A nanobody against a mycobacterial STAS domain-containing protein

The nanobody covers a patch of helix, strand and loop on a STAS domain-containing protein from Mycobacteriaceae, where nonpolar side chains lie among charged ones and exposed backbone. All structures and binding effects here are model predictions, and experiments might disagree.

Target: MTFRRPRTRRRHRDRARFVCRVEHSTTIVAVRGDIDGSNAYDLLQEARGRTVIRHAPLILDLTAVTFLGADGLRTLLAISRRHASTAPPWIVVPGRAASRLLQIGDTARQIPTAESVHEALTILFWDDLVNG

Starting nanobody: QVQLVESGGGLVQAGGSLRLSCAASGSSSNFHYVGWYRQAPGKQRELVAAIFLDRKPRYADSVKGRFTLSRDNAKNTVYLQMNSLKPEDTAVYYCNVRNRDRYWGQGTQVTVSS

Numbering runs sequentially along each chain, without an antibody scheme. Every substitution is in the nanobody and is judged against the running best, initially the starting design.

1. Q: Summarise the predicted binding consequence of serine 28 to histidine, asparagine 30 to glutamine and leucine 53 to isoleucine. A: Reduced binding. Ser28 and Asn30 in CDR1 originally meet the target's Arg109, and Leu53 in CDR2 its Pro112. The variant cannot be placed reliably, so the cause is unclear.

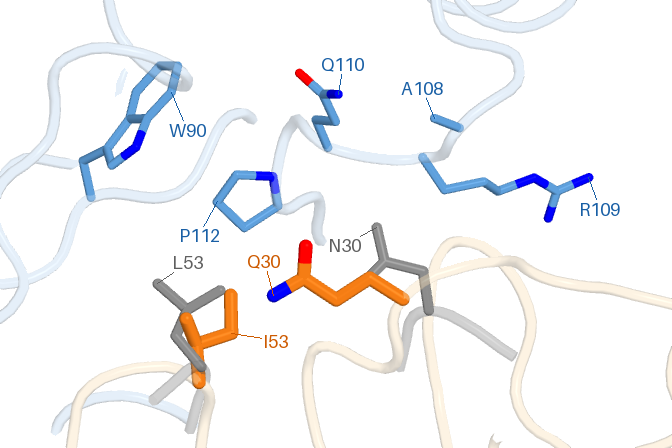
Asparagine 30 to glutamine and leucine 53 to isoleucine, with old side chains gray, new ones orange and target residues, including Arg109 and Pro112, blue. Each close-up shows one of several predicted models, with close polar atoms joined by dashes; the discussion ignores those that don't recur across predictions.

2. Q: Are arginine 58 to valine and arginine 98 to methionine predicted to gain affinity together? A: No, computed affinity falls. Arg58 in CDR2 hydrogen-bonds to target backbone, and Arg98 in CDR3 pairs with the target's Glu119. Nonpolar side chains can do neither, a plausible cause, though no dependable pose emerges.

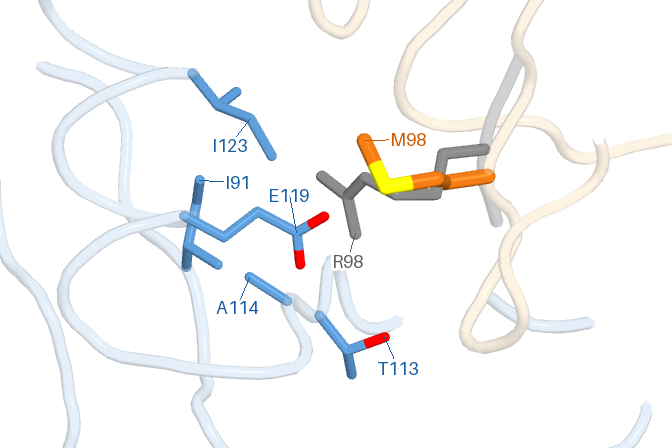
Arginine 98 to methionine beside the target's Thr113 and Glu119.

3. Q: Predict the consequence of arginine 55 to tyrosine for target engagement. A: Probably stronger engagement. In CDR2, Arg55 only rests against the target's Pro89. Tyrosine adds packing on Pro88 and hydrogen bonds to His83 and the Ala87 backbone, suggesting that a hydroxyl-bearing ring suits this loop. This becomes the running best.

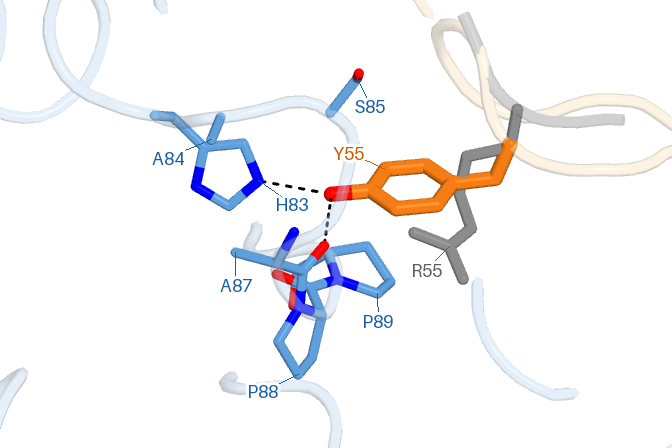
Arginine 55 to tyrosine beside the target's His83, Ala87, Pro88 and Pro89.

4. Q: Could you tell me whether tyrosine 33 to threonine with tyrosine 55 to phenylalanine is likely to hurt the interaction? A: Yes, it likely hurts badly. The shorter Thr33 in CDR1 hardly reaches the target's Ile123. Phe55, lacking the hydroxyl, loses both hydrogen bonds and keeps only the target's Pro89. Either loss could matter.

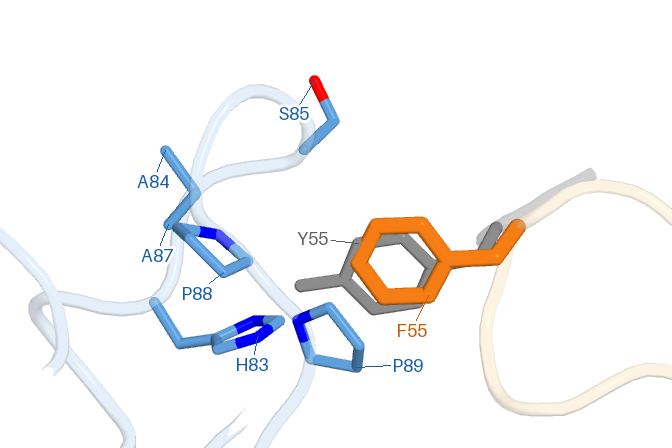
Tyrosine 55 to phenylalanine beside the target's His83 and Pro89.

5. Q: What is the predicted binding consequence of phenylalanine 52 to tyrosine with arginine 100 to methionine? A: Enhanced binding. Tyr52 in CDR2 keeps the nonpolar contacts around the target's Ile91 and adds a hydrogen bond to its Trp90 backbone. Met100 in CDR3 gives up a salt bridge to the target's Asp106, but removes a positive charge near Arg109 and gains packing on Ser99 and Gln103. Both carry forward, sharing the credit.

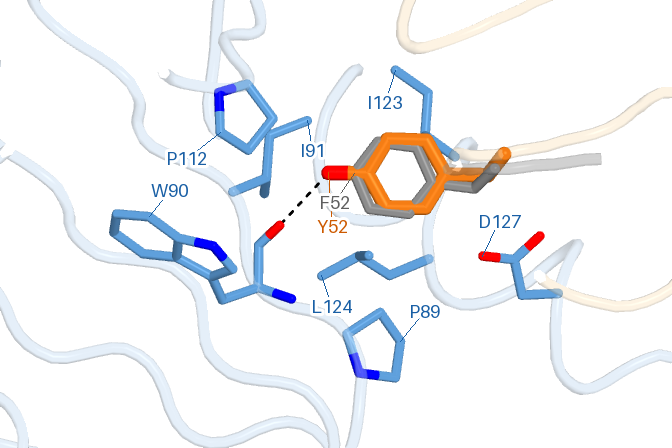
Phenylalanine 52 to tyrosine beside the target's Trp90, Ile91 and Leu124.

6. Q: Do tyrosine 52 to phenylalanine and methionine 100 to tyrosine raise modelled affinity? A: No, they reduce it. Phe52 loses the target's Trp90 bond and its Pro89 and Leu124 contacts. Tyr100 gains hydrogen bonds to the target's Asp106 and Ile111 backbone, apparently without compensating.

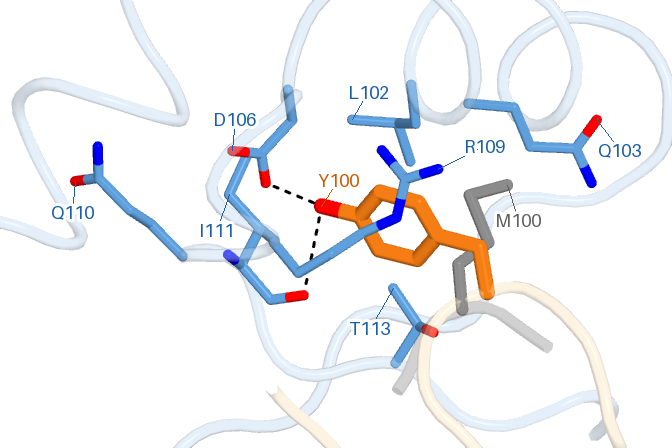
Methionine 100 to tyrosine beside the target's Asp106, Arg109 and Ile111.

7. Q: Predict how arginine 58 to lysine with methionine 100 to threonine affects engagement. A: Probably weaker engagement. Lys58 still lies against the target's Trp126 and bonds to its Leu124 backbone. Thr100 retains the target's Arg109 but loses Ser99, Leu102 and Gln103, making its short reach the likelier problem.

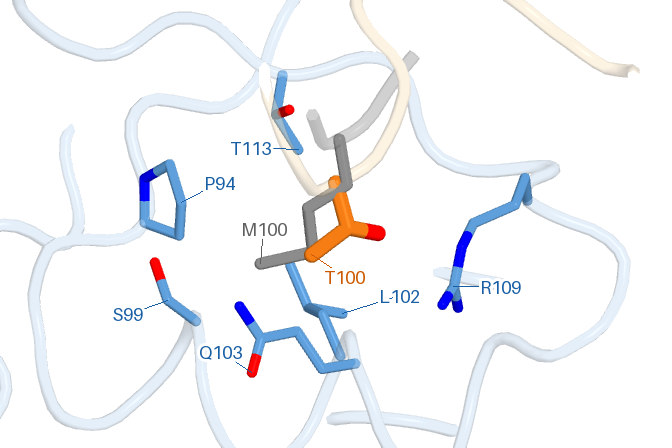
Methionine 100 to threonine beside the target's Leu102, Gln103 and Arg109.

8. Q: Would you expect tyrosine 52 to phenylalanine with arginine 98 to leucine to hurt the interaction? A: Yes, it likely does. Phe52 preserves its packing but cannot bond to the target's Trp90. Leu98 forfeits a hydrogen bond to the target's Thr113 backbone and a salt bridge to Glu115. Both sites lose polar anchors.

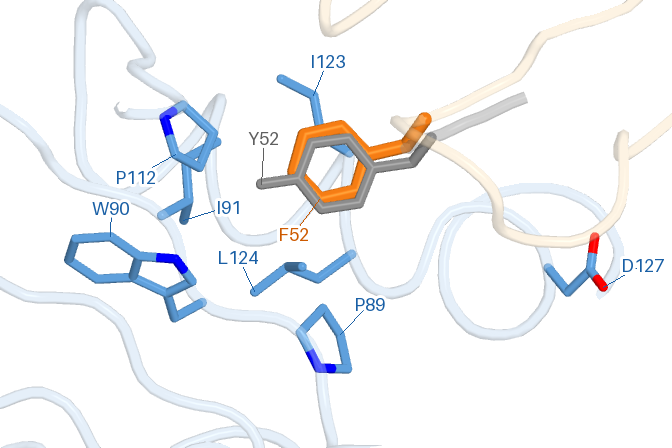
Tyrosine 52 to phenylalanine beside the target's Trp90 and Ile91.

9. Q: Summarise the predicted effect of arginine 98 to alanine with asparagine 99 to isoleucine. A: Greatly reduced binding. These CDR3 residues both bond to the target's Thr113 in the running best, and alanine cannot replace the salt bridge from Arg98. With no trustworthy pose, that explanation remains tentative.

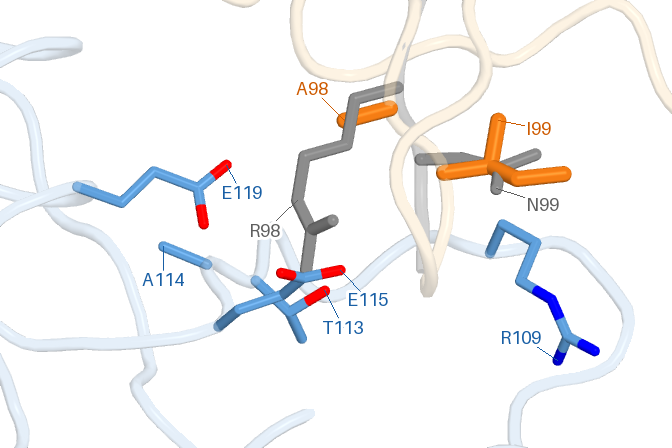
Arginine 98 to alanine and asparagine 99 to isoleucine near the target's Arg109, Thr113 and Glu115.

10. Q: Are serine 28 to asparagine and arginine 98 to lysine a predicted gain in affinity? A: Yes, computed affinity improves. Asn28 grazes the target's Thr107 and Arg109, where serine had no steady partner. Lys98 keeps its charge, the bond to the target's Thr113 and contact with Glu119, but loses the Glu115 salt bridge. The contacts do not clearly explain the gain. Both join the running best.

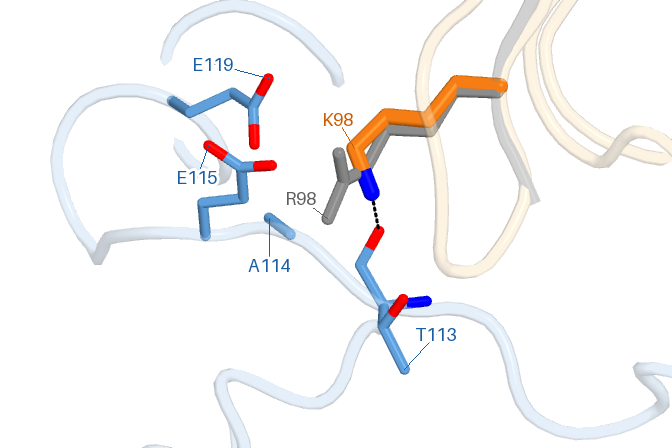
Arginine 98 to lysine beside the target's Thr113, Glu115 and Glu119.

11. Q: Predict the consequence of tyrosine 55 to lysine with methionine 100 to glutamate. A: Probably much weaker engagement. Lys55 bonds to the target loop's backbone but loses His83. Glu100 pairs with the target's Arg109 yet sits near its negative Asp106, so repulsion may offset the attraction.

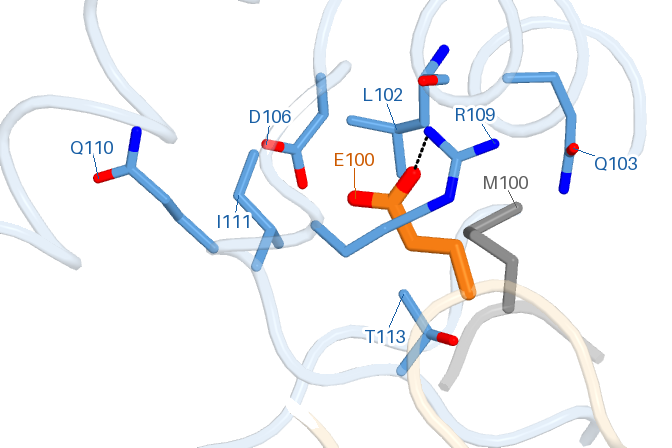
Methionine 100 to glutamate beside the target's Asp106 and Arg109.

12. Q: Could you say whether histidine 32 to asparagine with tyrosine 55 to arginine is likely to hurt? A: Yes, the predicted harm is large. In CDR1, Asn32 keeps the target's Pro112 but loses Ile111 and the Arg109 backbone bond. Arg55 loses the target's His83 and Ser85. Both rings seem to fit better than their replacements.

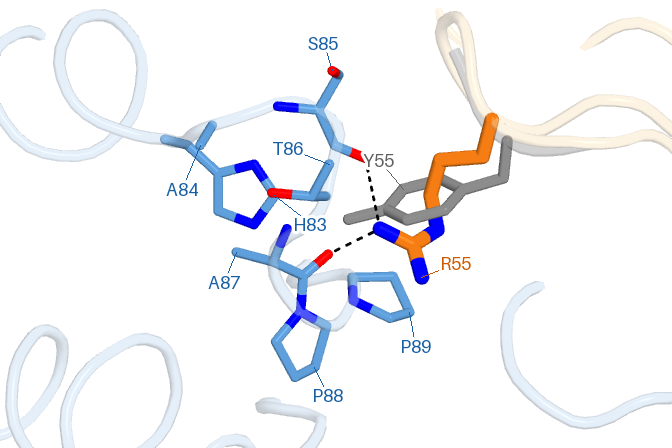
Tyrosine 55 to arginine beside the target's His83, Ser85 and Pro89.

13. Q: Summarise the predicted binding consequence of tyrosine 33 to leucine with asparagine 99 to glutamine. A: Essentially unaltered binding. Leu33 still meets the target's Ile123. Gln99 keeps the target's Arg109 and bonds to Thr113 through its own backbone, which needs no particular side chain. The running best stands.

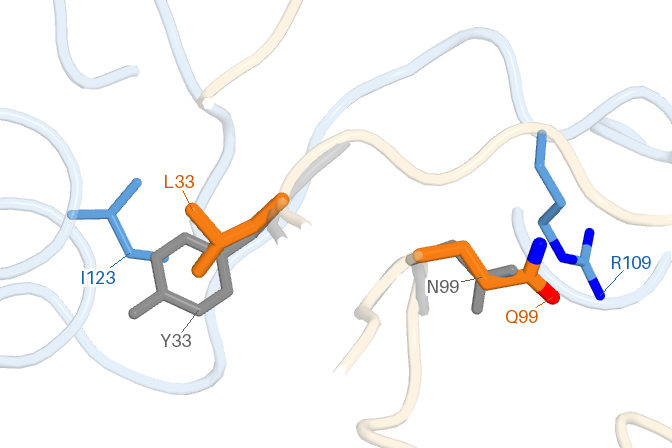
Tyrosine 33 to leucine and asparagine 99 to glutamine beside the target's Ile123 and Arg109.

14. Q: Do tyrosine 52 to phenylalanine, tyrosine 55 to arginine and lysine 98 to arginine raise predicted affinity? A: No, it drops sharply. Arg98 forms a salt bridge with the target's Glu119, but positions 52 and 55 lose all their hydrogen bonds to the target, which probably outweighs it.

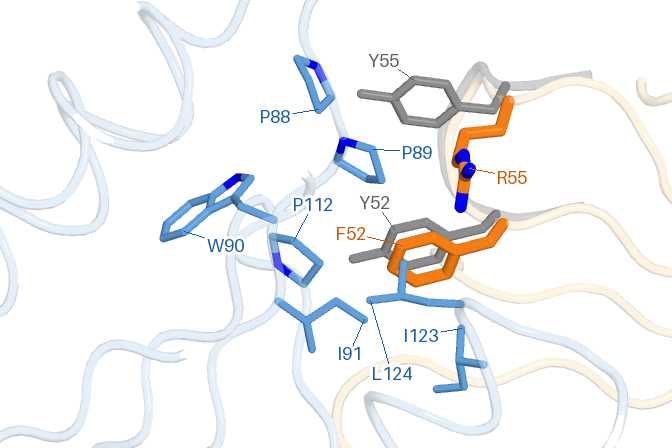
Tyrosine 52 to phenylalanine and tyrosine 55 to arginine beside the target's Pro89 and Trp90.

15. Q: Predict how asparagine 30 to threonine with tyrosine 52 to alanine affects engagement. A: Probably much weaker engagement. Thr30 loses the backbone bonds to the target's Ala108 and Arg109. Ala52 vacates the nonpolar patch, and nearby Tyr55 loses its bond to the target's His83, suggesting that one ring helps position the other.

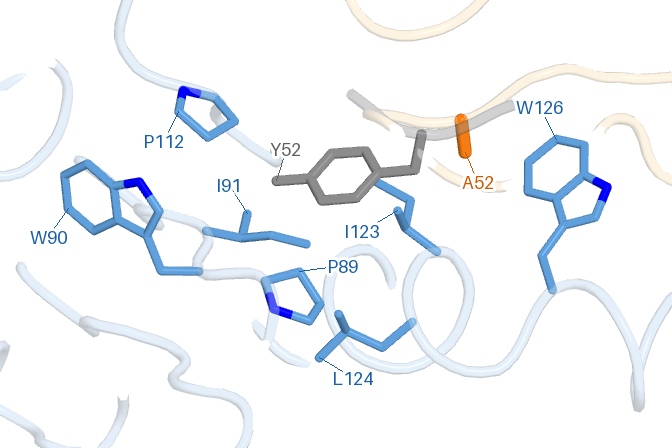
Tyrosine 52 to alanine beside the target's Ile91, Ile123 and Leu124.

16. Q: Would you expect asparagine 30 to leucine, tyrosine 33 to phenylalanine and arginine 102 to tyrosine to hurt the interaction? A: No, they are predicted to help. Leu30 only brushes the target's Ala108 and Arg109, so the old bonds appear dispensable. Phe33 keeps the target's Ile123. In CDR3, Tyr102 trades a salt bridge with the target's Glu119 for a hydrogen bond and packing. Elsewhere, the nanobody's Tyr59 gains a backbone bond to the target's Asn131. All three carry forward, with none individually credited.

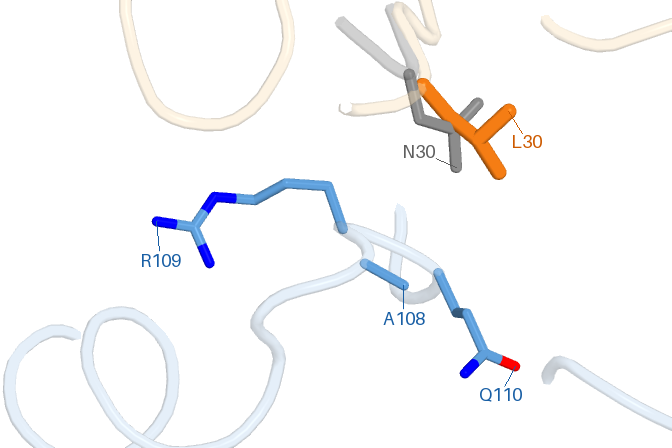
Asparagine 30 to leucine beside the target's Ala108 and Arg109.

The best design combines steps 3, 5, 10 and 16. Its modelled interface is confident, and it is predicted to bind far better than the start.

Final nanobody: QVQLVESGGGLVQAGGSLRLSCAASGSNSLFHFVGWYRQAPGKQRELVAAIYLDYKPRYADSVKGRFTLSRDNAKNTVYLQMNSLKPEDTAVYYCNVKNMDYYWGQGTQVTVSS

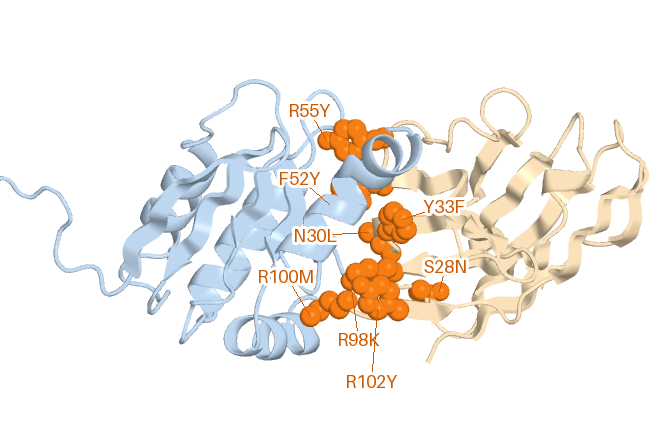
The final complex, with the target pale blue, the nanobody pale orange and side chains that differ from the start as orange spheres.

The predictions favor two CDR2 tyrosines that combine packing with hydrogen bonds: Tyr55 on the target's loop from His83 to Pro89, and Tyr52 on its nonpolar patch beside Trp90. Only Tyr55 is tested alone, so the other preferences are less certain. They include lysine at nanobody position 98 near the target's Glu119, with Tyr102 alongside, and flexible, uncharged methionine at 100 against the target's Leu102 and Arg109. Position 33 appears to need enough nonpolar bulk to reach the target's Ile123, while His32 and Arg58 are worth keeping for their backbone bonds and packing. The predictions argue against removing either CDR2 hydroxyl, shrinking 52, making 98 nonpolar, or placing a charged or short side chain at 100.